# A minibinder for a very short patch repair endonuclease

A tryptophan sits in a loop of the target, flanked by a phenylalanine and a histidine. The target is a very short patch repair endonuclease from Archangiaceae, possibly a single domain of it, and the binder was a helical protein of 86 residues. All structures and outcomes here were predicted by computer, and none came from an experiment.

Target sequence: MTHQSPKGQLSGRISEKISQRMKAVRRRDTKPELAVRRLLWEAGARFRLCARDLPGTPDIANKTARWAIFVNGCFWHGHRNCPLATLPKRNQGFWKTKLANNRARDARKARALRGLGYKVFVVWQCELRAPDAVSRRFVKAGVTKR

Starting binder: QNLTMADLSELFDLFQEAYEAGGGAKEMKEILEILADAVGPKLEDLAKEVKNMKPKSDEDKEKMMKIFIILLDEAPTQAEERERRQ

Structure prediction before any mutation:
Amino acid sequence: MTHQSPKGQLSGRISEKISQRMKAVRRRDTKPELAVRRLLWEAGARFRLCARDLPGTPDIANKTARWAIFVNGCFWHGHRNCPLATLPKRNQGFWKTKLANNRARDARKARALRGLGYKVFVVWQCELRAPDAVSRRFVKAGVTKR
Amino acid sequence: QNLTMADLSELFDLFQEAYEAGGGAKEMKEILEILADAVGPKLEDLAKEVKNMKPKSDEDKEKMMKIFIILLDEAPTQAEERERRQ
Repeated sequence: MTHQSPKGQLSGRISEKISQRMKAVRRRDTKPELAVRRLLWEAGARFRLCARDLPGTPDIANKTARWAIFVNGCFWHGHRNCPLATLPKRNQGFWKTKLANNRARDARKARALRGLGYKVFVVWQCELRAPDAVSRRFVKAGVTKR
Repeated sequence: QNLTMADLSELFDLFQEAYEAGGGAKEMKEILEILADAVGPKLEDLAKEVKNMKPKSDEDKEKMMKIFIILLDEAPTQAEERERRQ
């Protein structure tokens, strides 16, 4: 008769509803992504957003010039030795493993793009406190010329 | 309402997805409400703050992230409940 969802009823049903709404939401501009786009725009770079046809779906890319940028939140992507990447105090072993898996996934995304000949950049949330240094990285790497 | 570590991991992934998607503040609030309910009366004032939130901006997302970490620290899990009952 009443076989409910195979996962926990409360959390699983709510998670499914939230996940489905997130699929319908168009990506909107987060503050770190807007900052990177502004730097690129001011430097005259051409780019596309949310390149879903590329491995790893980089936040910003140029397919002709073959570069891709990931804009990473420091907490979510486990930026090492960063005050913005605070772990929960309880169950730290679990959270350390989870963030390590996230970093491994990030590395696989970058590796796949590099295998296609892309130059891959990661811009961390905390680095945007010094936007001139980020701009200099883009100029030095030739991102702004194509 | 006891959550497993798998539940917490799933909520973490959804919260990250909502944080990184522009316009996901409503979903972030919903996730915080789930966690606050699981914590129960221990953090009653924080749970009331979450329920009364009307998040509109990225500044609100930063505040919600801080609350998320607090709630992850305090949310009881089924493994922890089993240990306490022994």

Binder helices 1 and 4 met the target's aromatic residues Phe75, Trp76, Phe94 and Trp95, while helices 1 and 2 lay against a target helix bearing Ile18, Arg21 and Met22. Every mutation was made in the binder, and each variant was built on and compared with the best design so far.

## Around the target's Trp76

The first variant had tyrosine in place of Phe12, asparagine in place of Tyr19 and leucine in place of Glu30, and it scored far below the start. No reliable pose emerged. Originally, Phe12 lay among target Phe75, Trp76, Trp95 and Lys98, Tyr19 rested on Trp76, and Glu30 paired with target Arg21. Burying a hydroxyl, removing a ring or losing a salt bridge could each have been costly.

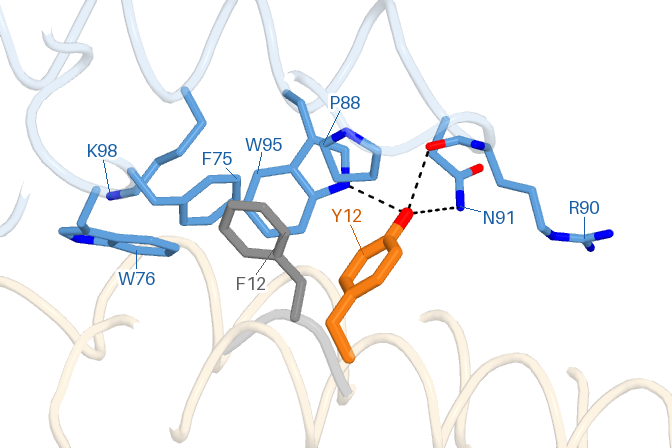
Tyrosine in place of Phe12 near target Phe75, Trp76, Trp95 and Lys98, with the old side chain gray, the new one orange and target residues blue. Here and below, any dashes link polar atoms that lie close in one sampled model; the discussion ignores those that don't recur across predictions.

With threonine in place of Glu10, tryptophan in place of Phe15 and aspartate in place of Gly22, the design ranked worse. Thr10 lost the hydrogen bond to target Ser15, and Asp22 rearranged the backbone bonding to target Arg28 and Asp29. Trp15 still met target Trp76, but binder Phe68 no longer did, perhaps crowded out by the bigger ring.

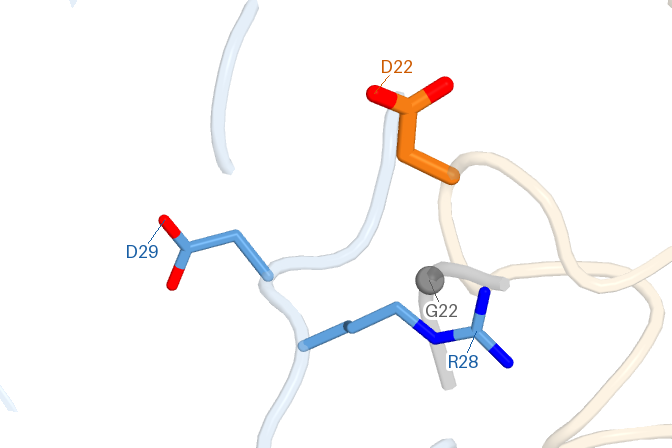
Aspartate in place of Gly22, beside target Arg28 and Asp29.

Isoleucine in place of Gln16, together with valine in place of Ile69, was inferior by the score. Ile16 stayed against target Trp76, and Val69 touched target Pro88 as well as Phe75, so the contacts offered no clear explanation.

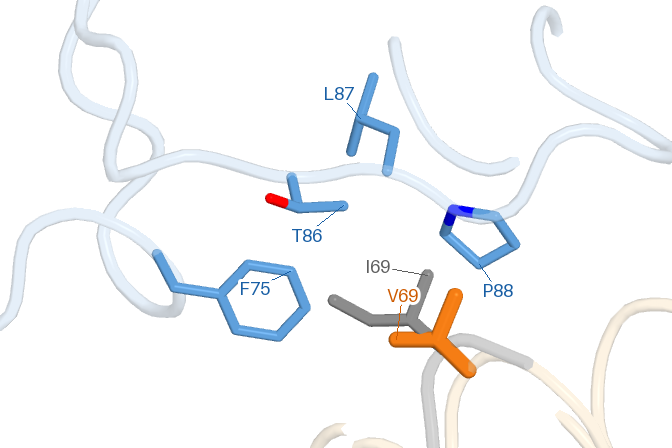
Valine in place of Ile69, near target Phe75 and Pro88.

Histidine in place of Tyr19 scored about level with the start. The smaller ring still leaned on target Trp76 and added a hydrogen bond to it, while binder Glu20 also came against that tryptophan. These extra contacts brought no clear gain, and the starting design was retained.

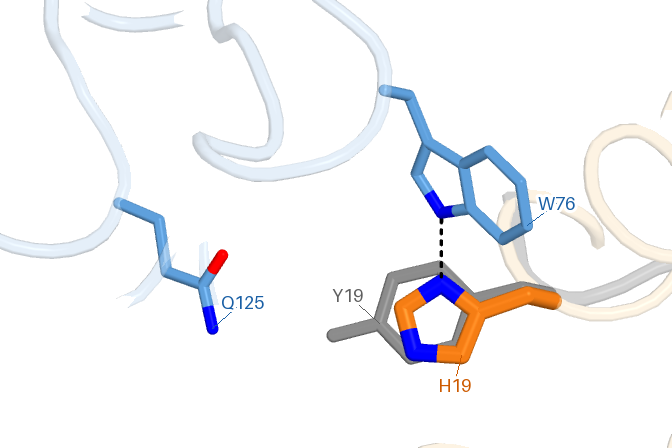
Histidine in place of Tyr19, with target Trp76 and Gln125.

Histidine in place of Tyr19 was then combined with leucine in place of Ala21 and glutamate in place of Asp58, and this variant ranked better. His19 behaved as before. Leu21 settled against target Met22, which alanine had only grazed, and Glu58 stayed beside target Lys31 but lost a hydrogen bond to its backbone. Since histidine alone was neutral, added nonpolar contact from leucine was a plausible, unisolated cause. All three mutations were carried forward.

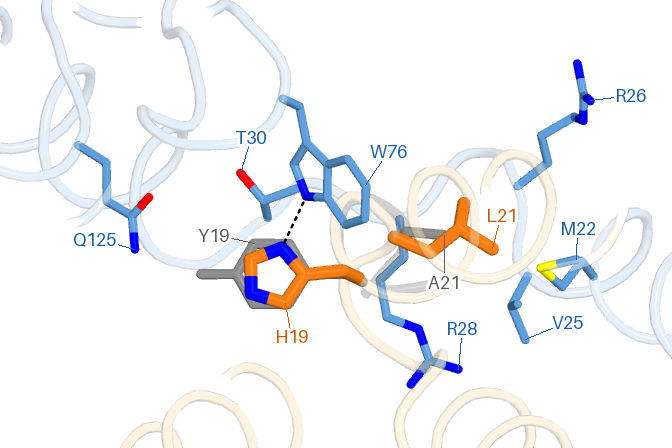
Leucine in place of Ala21 and histidine in place of Tyr19, near target Met22, Val25 and Trp76.

Proline in place of Glu20 was predicted to diminish binding greatly. The glutamate had touched target Trp76 and hydrogen-bonded to target His77, and proline did neither. The pose shifted, and binder His19 lost its bond to Trp76. Lacking a backbone NH, proline may also have disturbed the end of helix 1.

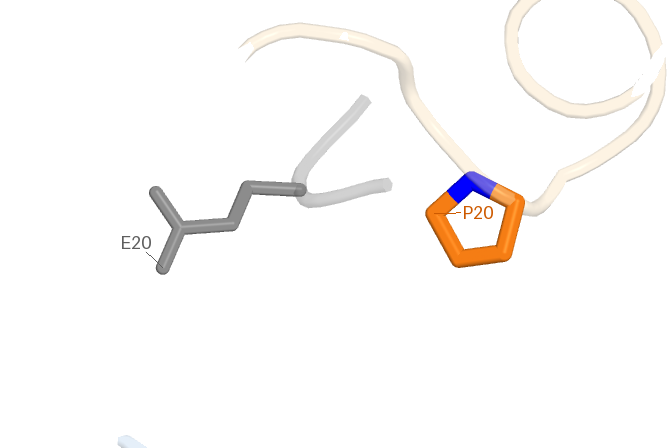
Proline in place of Glu20, with the old binder laid onto the new pose and no target residue near enough to draw.

## Helix 4 and the neighbouring face of helix 1

Leucine in place of Met65 and lysine in place of Glu80 together scored above the best design so far, and both were kept. Leu65 covered target Phe75 and Trp76 as methionine had, perhaps with less flexibility to lose. Lys80 gave up the salt bridge to target Arg90 without finding a lasting partner, so the contacts did not account for the gain.

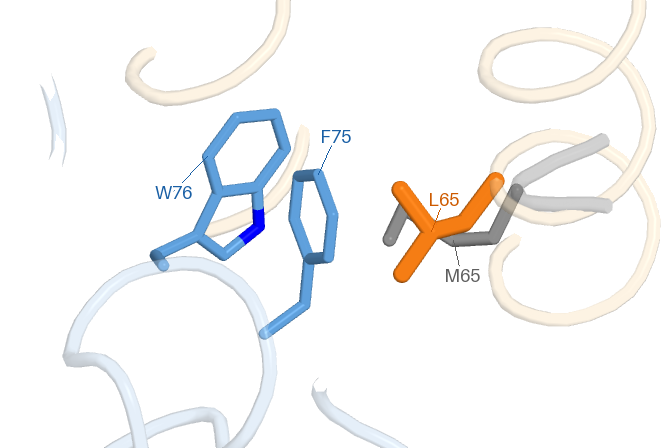
Leucine in place of Met65, against target Phe75 and Trp76.

A variant with isoleucine in place of Leu3, lysine in place of Glu17 and aspartate in place of Glu20 ranked worse. Position 3 had hardly any contact to lose, and Lys17 remained on target Met22. Asp20, one carbon shorter than glutamate, lost the bond to target His77 and only brushed Trp76, which made it the likeliest cause.

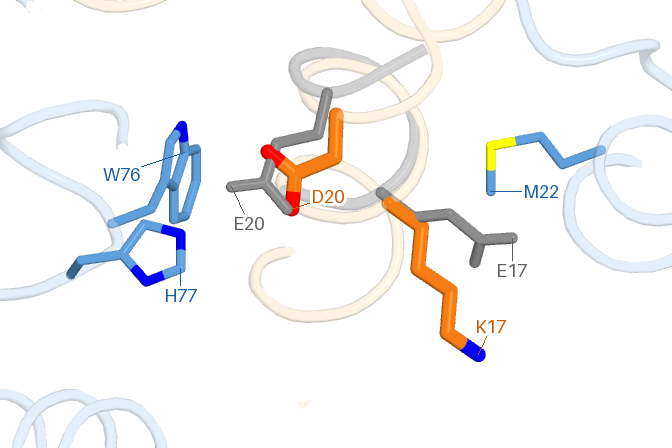
Aspartate in place of Glu20 and lysine in place of Glu17, with target Met22, Trp76 and His77.

Leucine in place of Pro76 was superior by the score and was adopted. The proline had made no persistent contact, whereas leucine reached target Asn91, Phe94 and Trp95. Binder Met5 and Leu8 gave up contacts on that same patch, and binder Phe12 gained one with Phe94. Leucine probably suited these aromatic faces, and may also have made helix 4 more regular.

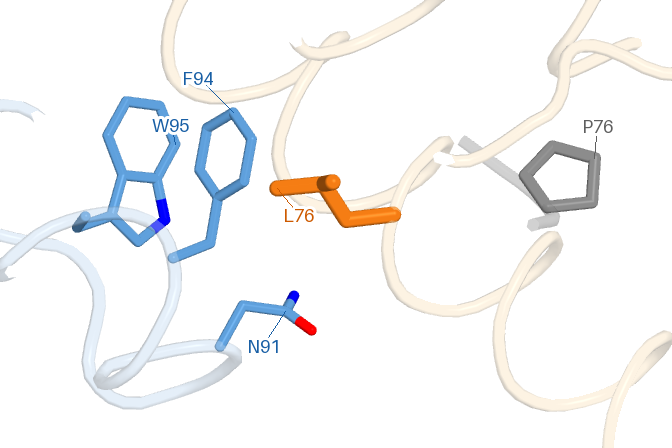
Leucine in place of Pro76 near target Asn91, Phe94 and Trp95, with the old binder laid onto the new pose.

Aspartate in place of Ser9, lysine in place of Glu17 and proline in place of Ile69 were jointly predicted to boost binding. Asp9 turned a hydrogen bond with target Lys98 into a salt bridge. Lys17 stayed on target Met22, and Pro69 kept the contacts that isoleucine had by then made with target Phe75, Pro88 and Trp95. Binder Leu21 left Met22 and formed a backbone bond with target Arg28. The new charge pair offered the simplest explanation, though it was not tested alone. All three mutations were carried forward.

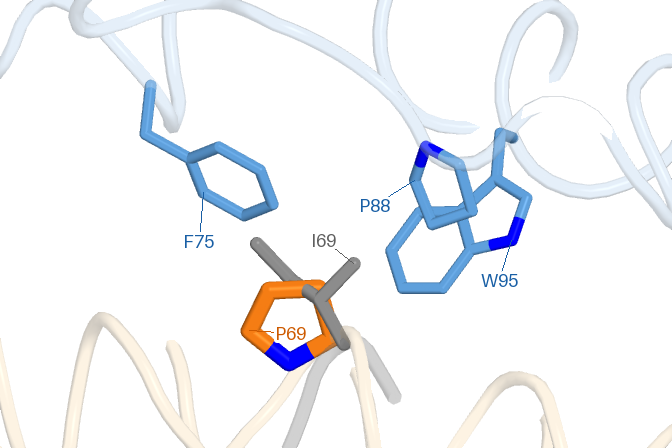
Proline in place of Ile69, among target Phe75, Pro88 and Trp95.

## Helix 1 and the turn after it

Lysine in place of Ala6 with tryptophan in place of Gly22 scored below the best design so far. Position 6 stayed clear of the target. Trp22 lay against target Arg28 and Asp29, where glycine had made little contact, but binder Leu21 lost its backbone bond to Arg28. A side chain here may have hindered the turn's close approach.

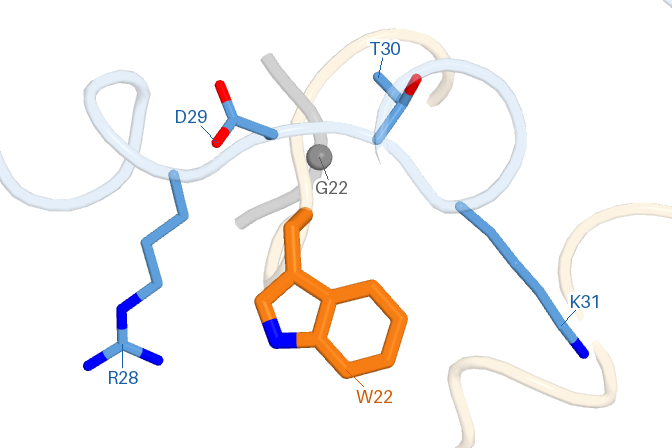
Tryptophan in place of Gly22, beside target Arg28, Asp29, Thr30 and Lys31.

The design also ranked worse with serine in place of Glu10, threonine in place of Phe12 and glutamate in place of Gly22. Ser10 fell away from target Ser15. Thr12 still touched target Trp76, Phe94 and Lys98 but not Trp95, presumably leaving the aromatic pocket underfilled. With Glu22 against target Arg28 and Asp29, the backbone bond from binder Leu21 again disappeared.

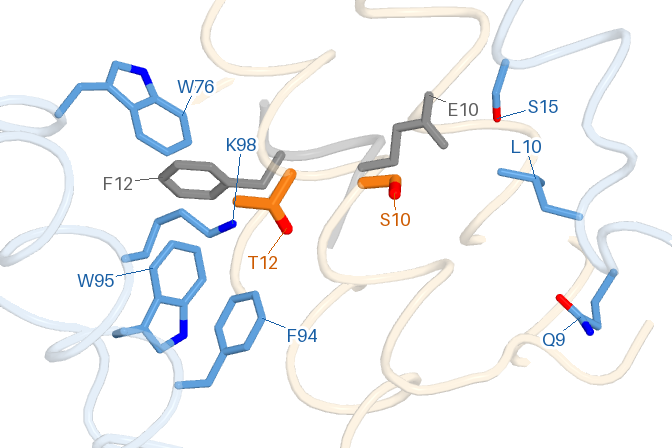
Threonine in place of Phe12 and serine in place of Glu10, with target Ser15, Trp76, Phe94, Trp95 and Lys98.

Proline in place of Glu20, tried on the newer background, was inferior by the score, though less severely than before. The contacts with target Trp76 and His77 vanished again, and binder Leu21 and Glu27 slipped off target Val25. This supported a need for the long polar side chain, an undisturbed backbone, or both.

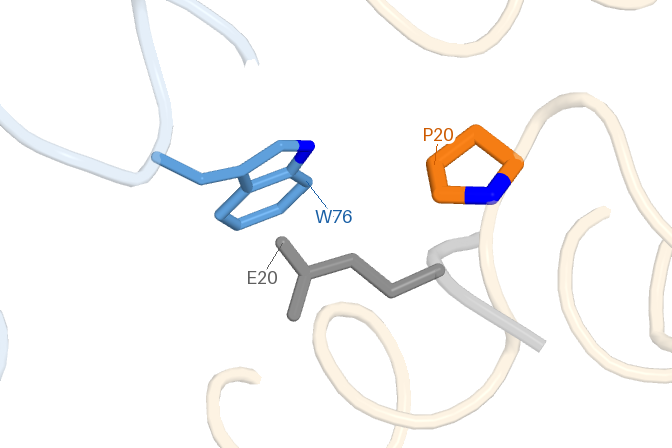
Proline in place of Glu20 near target Trp76, with the old binder laid onto the new pose.

## Charged and polar contacts around the aromatic core

Valine in place of Glu27, tyrosine in place of Glu30 and methionine in place of Asp73 were together predicted to diminish binding. Val27 and Tyr30 still touched target Arg21, but neither could form a salt bridge with it. Met73 lost the salt bridge to target Arg90 and the side-chain hydrogen bonds to target Asn91 and Trp95. Nonpolar contact apparently could not make up for these combined losses.

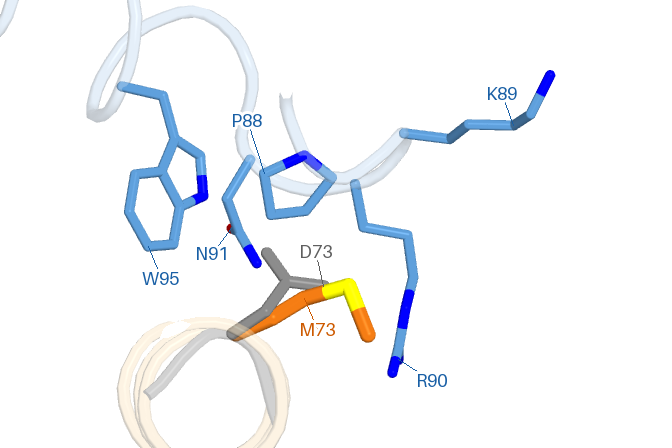
Methionine in place of Asp73, near target Pro88, Arg90, Asn91 and Trp95.

Serine in place of Ala6 and glutamine in place of Glu10 left the ranking about unchanged and were not kept. Position 6 again had no lasting partner. Gln10 hydrogen-bonded to target Ser15, which glutamate had been touching, suggesting that a charge was unnecessary there.

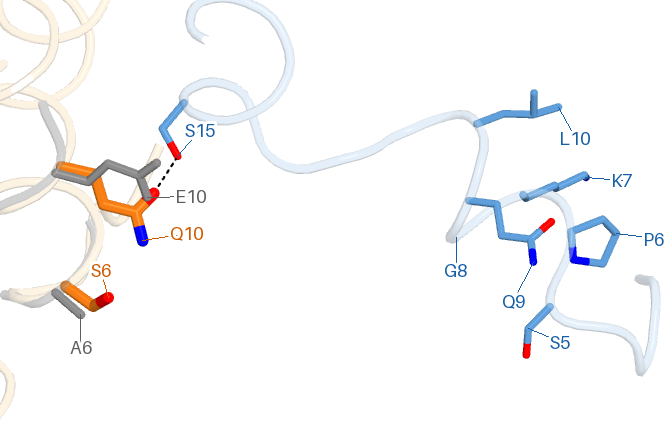
Glutamine in place of Glu10 and serine in place of Ala6, with target Lys7, Leu10 and Ser15.

With glutamate in place of Asp9, glutamate in place of Gln16 and asparagine in place of Asp73, the variant scored far below the best design so far. Glu9 kept the salt bridge to target Lys98 but lost a backbone hydrogen bond. Glu16 kept its contacts with target Trp76 and Asn102 and added a salt bridge to target Arg105. Asn73 preserved its hydrogen bonds but lost the charge pairing with target Arg90 and the nonpolar contact with Trp95, and binder Thr77 no longer lay against Arg90. Losing the charge at 73 may have mattered, though the contacts hardly explained so large a drop.

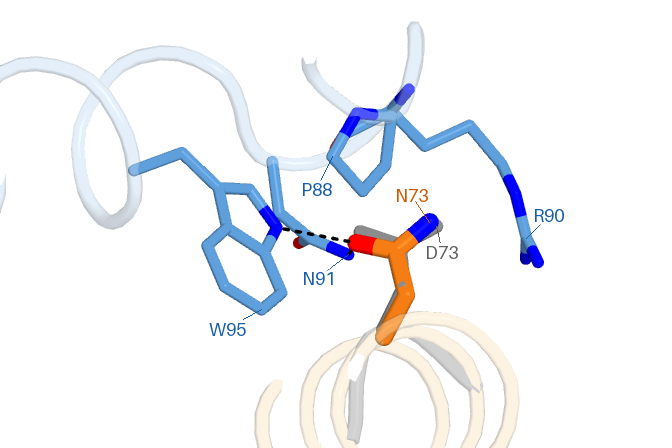
Asparagine in place of Asp73, among target Pro88, Arg90, Asn91 and Trp95.

Glutamate in place of Asp7, lysine in place of Glu30 and methionine in place of Leu72 ranked about even with the best design so far, which stayed in place. The longer Glu7 reached target Ser11 and the backbone of Gly12. Lys30 remained on target Ile18 without the salt bridge to Arg21, and Met72 covered target Phe94 and Trp95 as leucine had. Either that bridge was dispensable or the new contacts offset its loss.

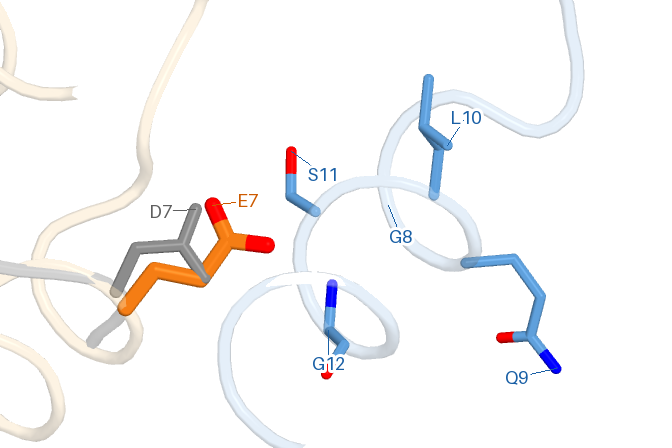
Glutamate in place of Asp7, near target Leu10, Ser11 and Gly12.

Proline in place of Ile34, serine in place of Glu62 and arginine in place of Leu72 ranked far worse. The complex could not be modelled with confidence. Beforehand, Ile34 had touched target Ile14, Glu62 had paired with target Lys31, and Leu72 had covered target Phe94 and Trp95. A kink in helix 2, a lost salt bridge and a charge in a nonpolar patch were all possible causes.

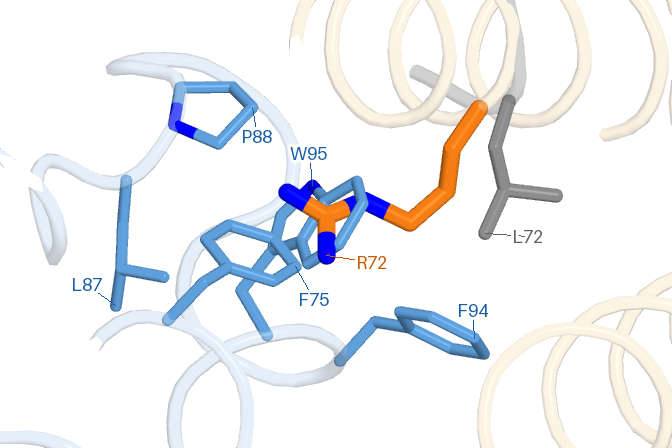
Arginine in place of Leu72 near target Phe75, Pro88, Phe94 and Trp95, with the variant laid onto the earlier design's pose.

## The whole interface

The best design overall was the variant that introduced Asp9, Lys17 and Pro69, on top of His19, Leu21, Glu58, Leu65, Leu76 and Lys80. It ranked far better than the start, and its interface was predicted with confidence.

Final binder: QNLTMADLDELFDLFQKAHELGGGAKEMKEILEILADAVGPKLEDLAKEVKNMKPKSEEDKEKMLKIFPILLDEALTQAKERERRQ

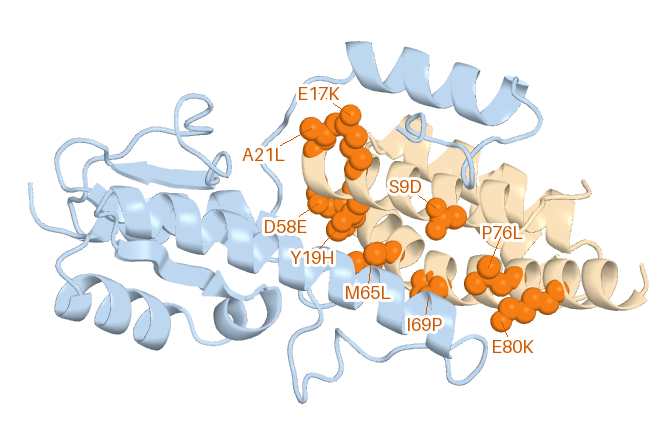
The final complex, with the target pale blue, the binder pale orange and side chains that differ from the start as orange spheres.

The predictions favored nonpolar cover for the target's aromatic residues. Binder Phe12 bridged target Trp76, Phe94 and Trp95, while binder Phe15, His19, Leu65 and Phe68 surrounded Trp76. Binder Leu72 and Leu76 covered the patch around target Phe94, and leucine at 76 was the only improvement traced to a single mutation. Methionine appeared acceptable at 72, as did tyrosine at 19.

Around this core, the predictions favored acidic binder side chains: Glu20 reaching target His77, Asp9 and Asp13 at target Lys98, Glu27 at target Arg21, and Asp73 among target Arg90, Asn91 and Trp95. Binder positions 10 and 30 seemed less dependent on charge.

The clearest thing to avoid was proline at binder position 20, although proline was accommodated at 69. On weaker evidence from combined mutations, the predictions also argued against shortening Glu20, replacing Phe12 or Gly22, neutralizing Asp73, and placing arginine at 72. Extra contacts alone did not reliably improve predicted binding.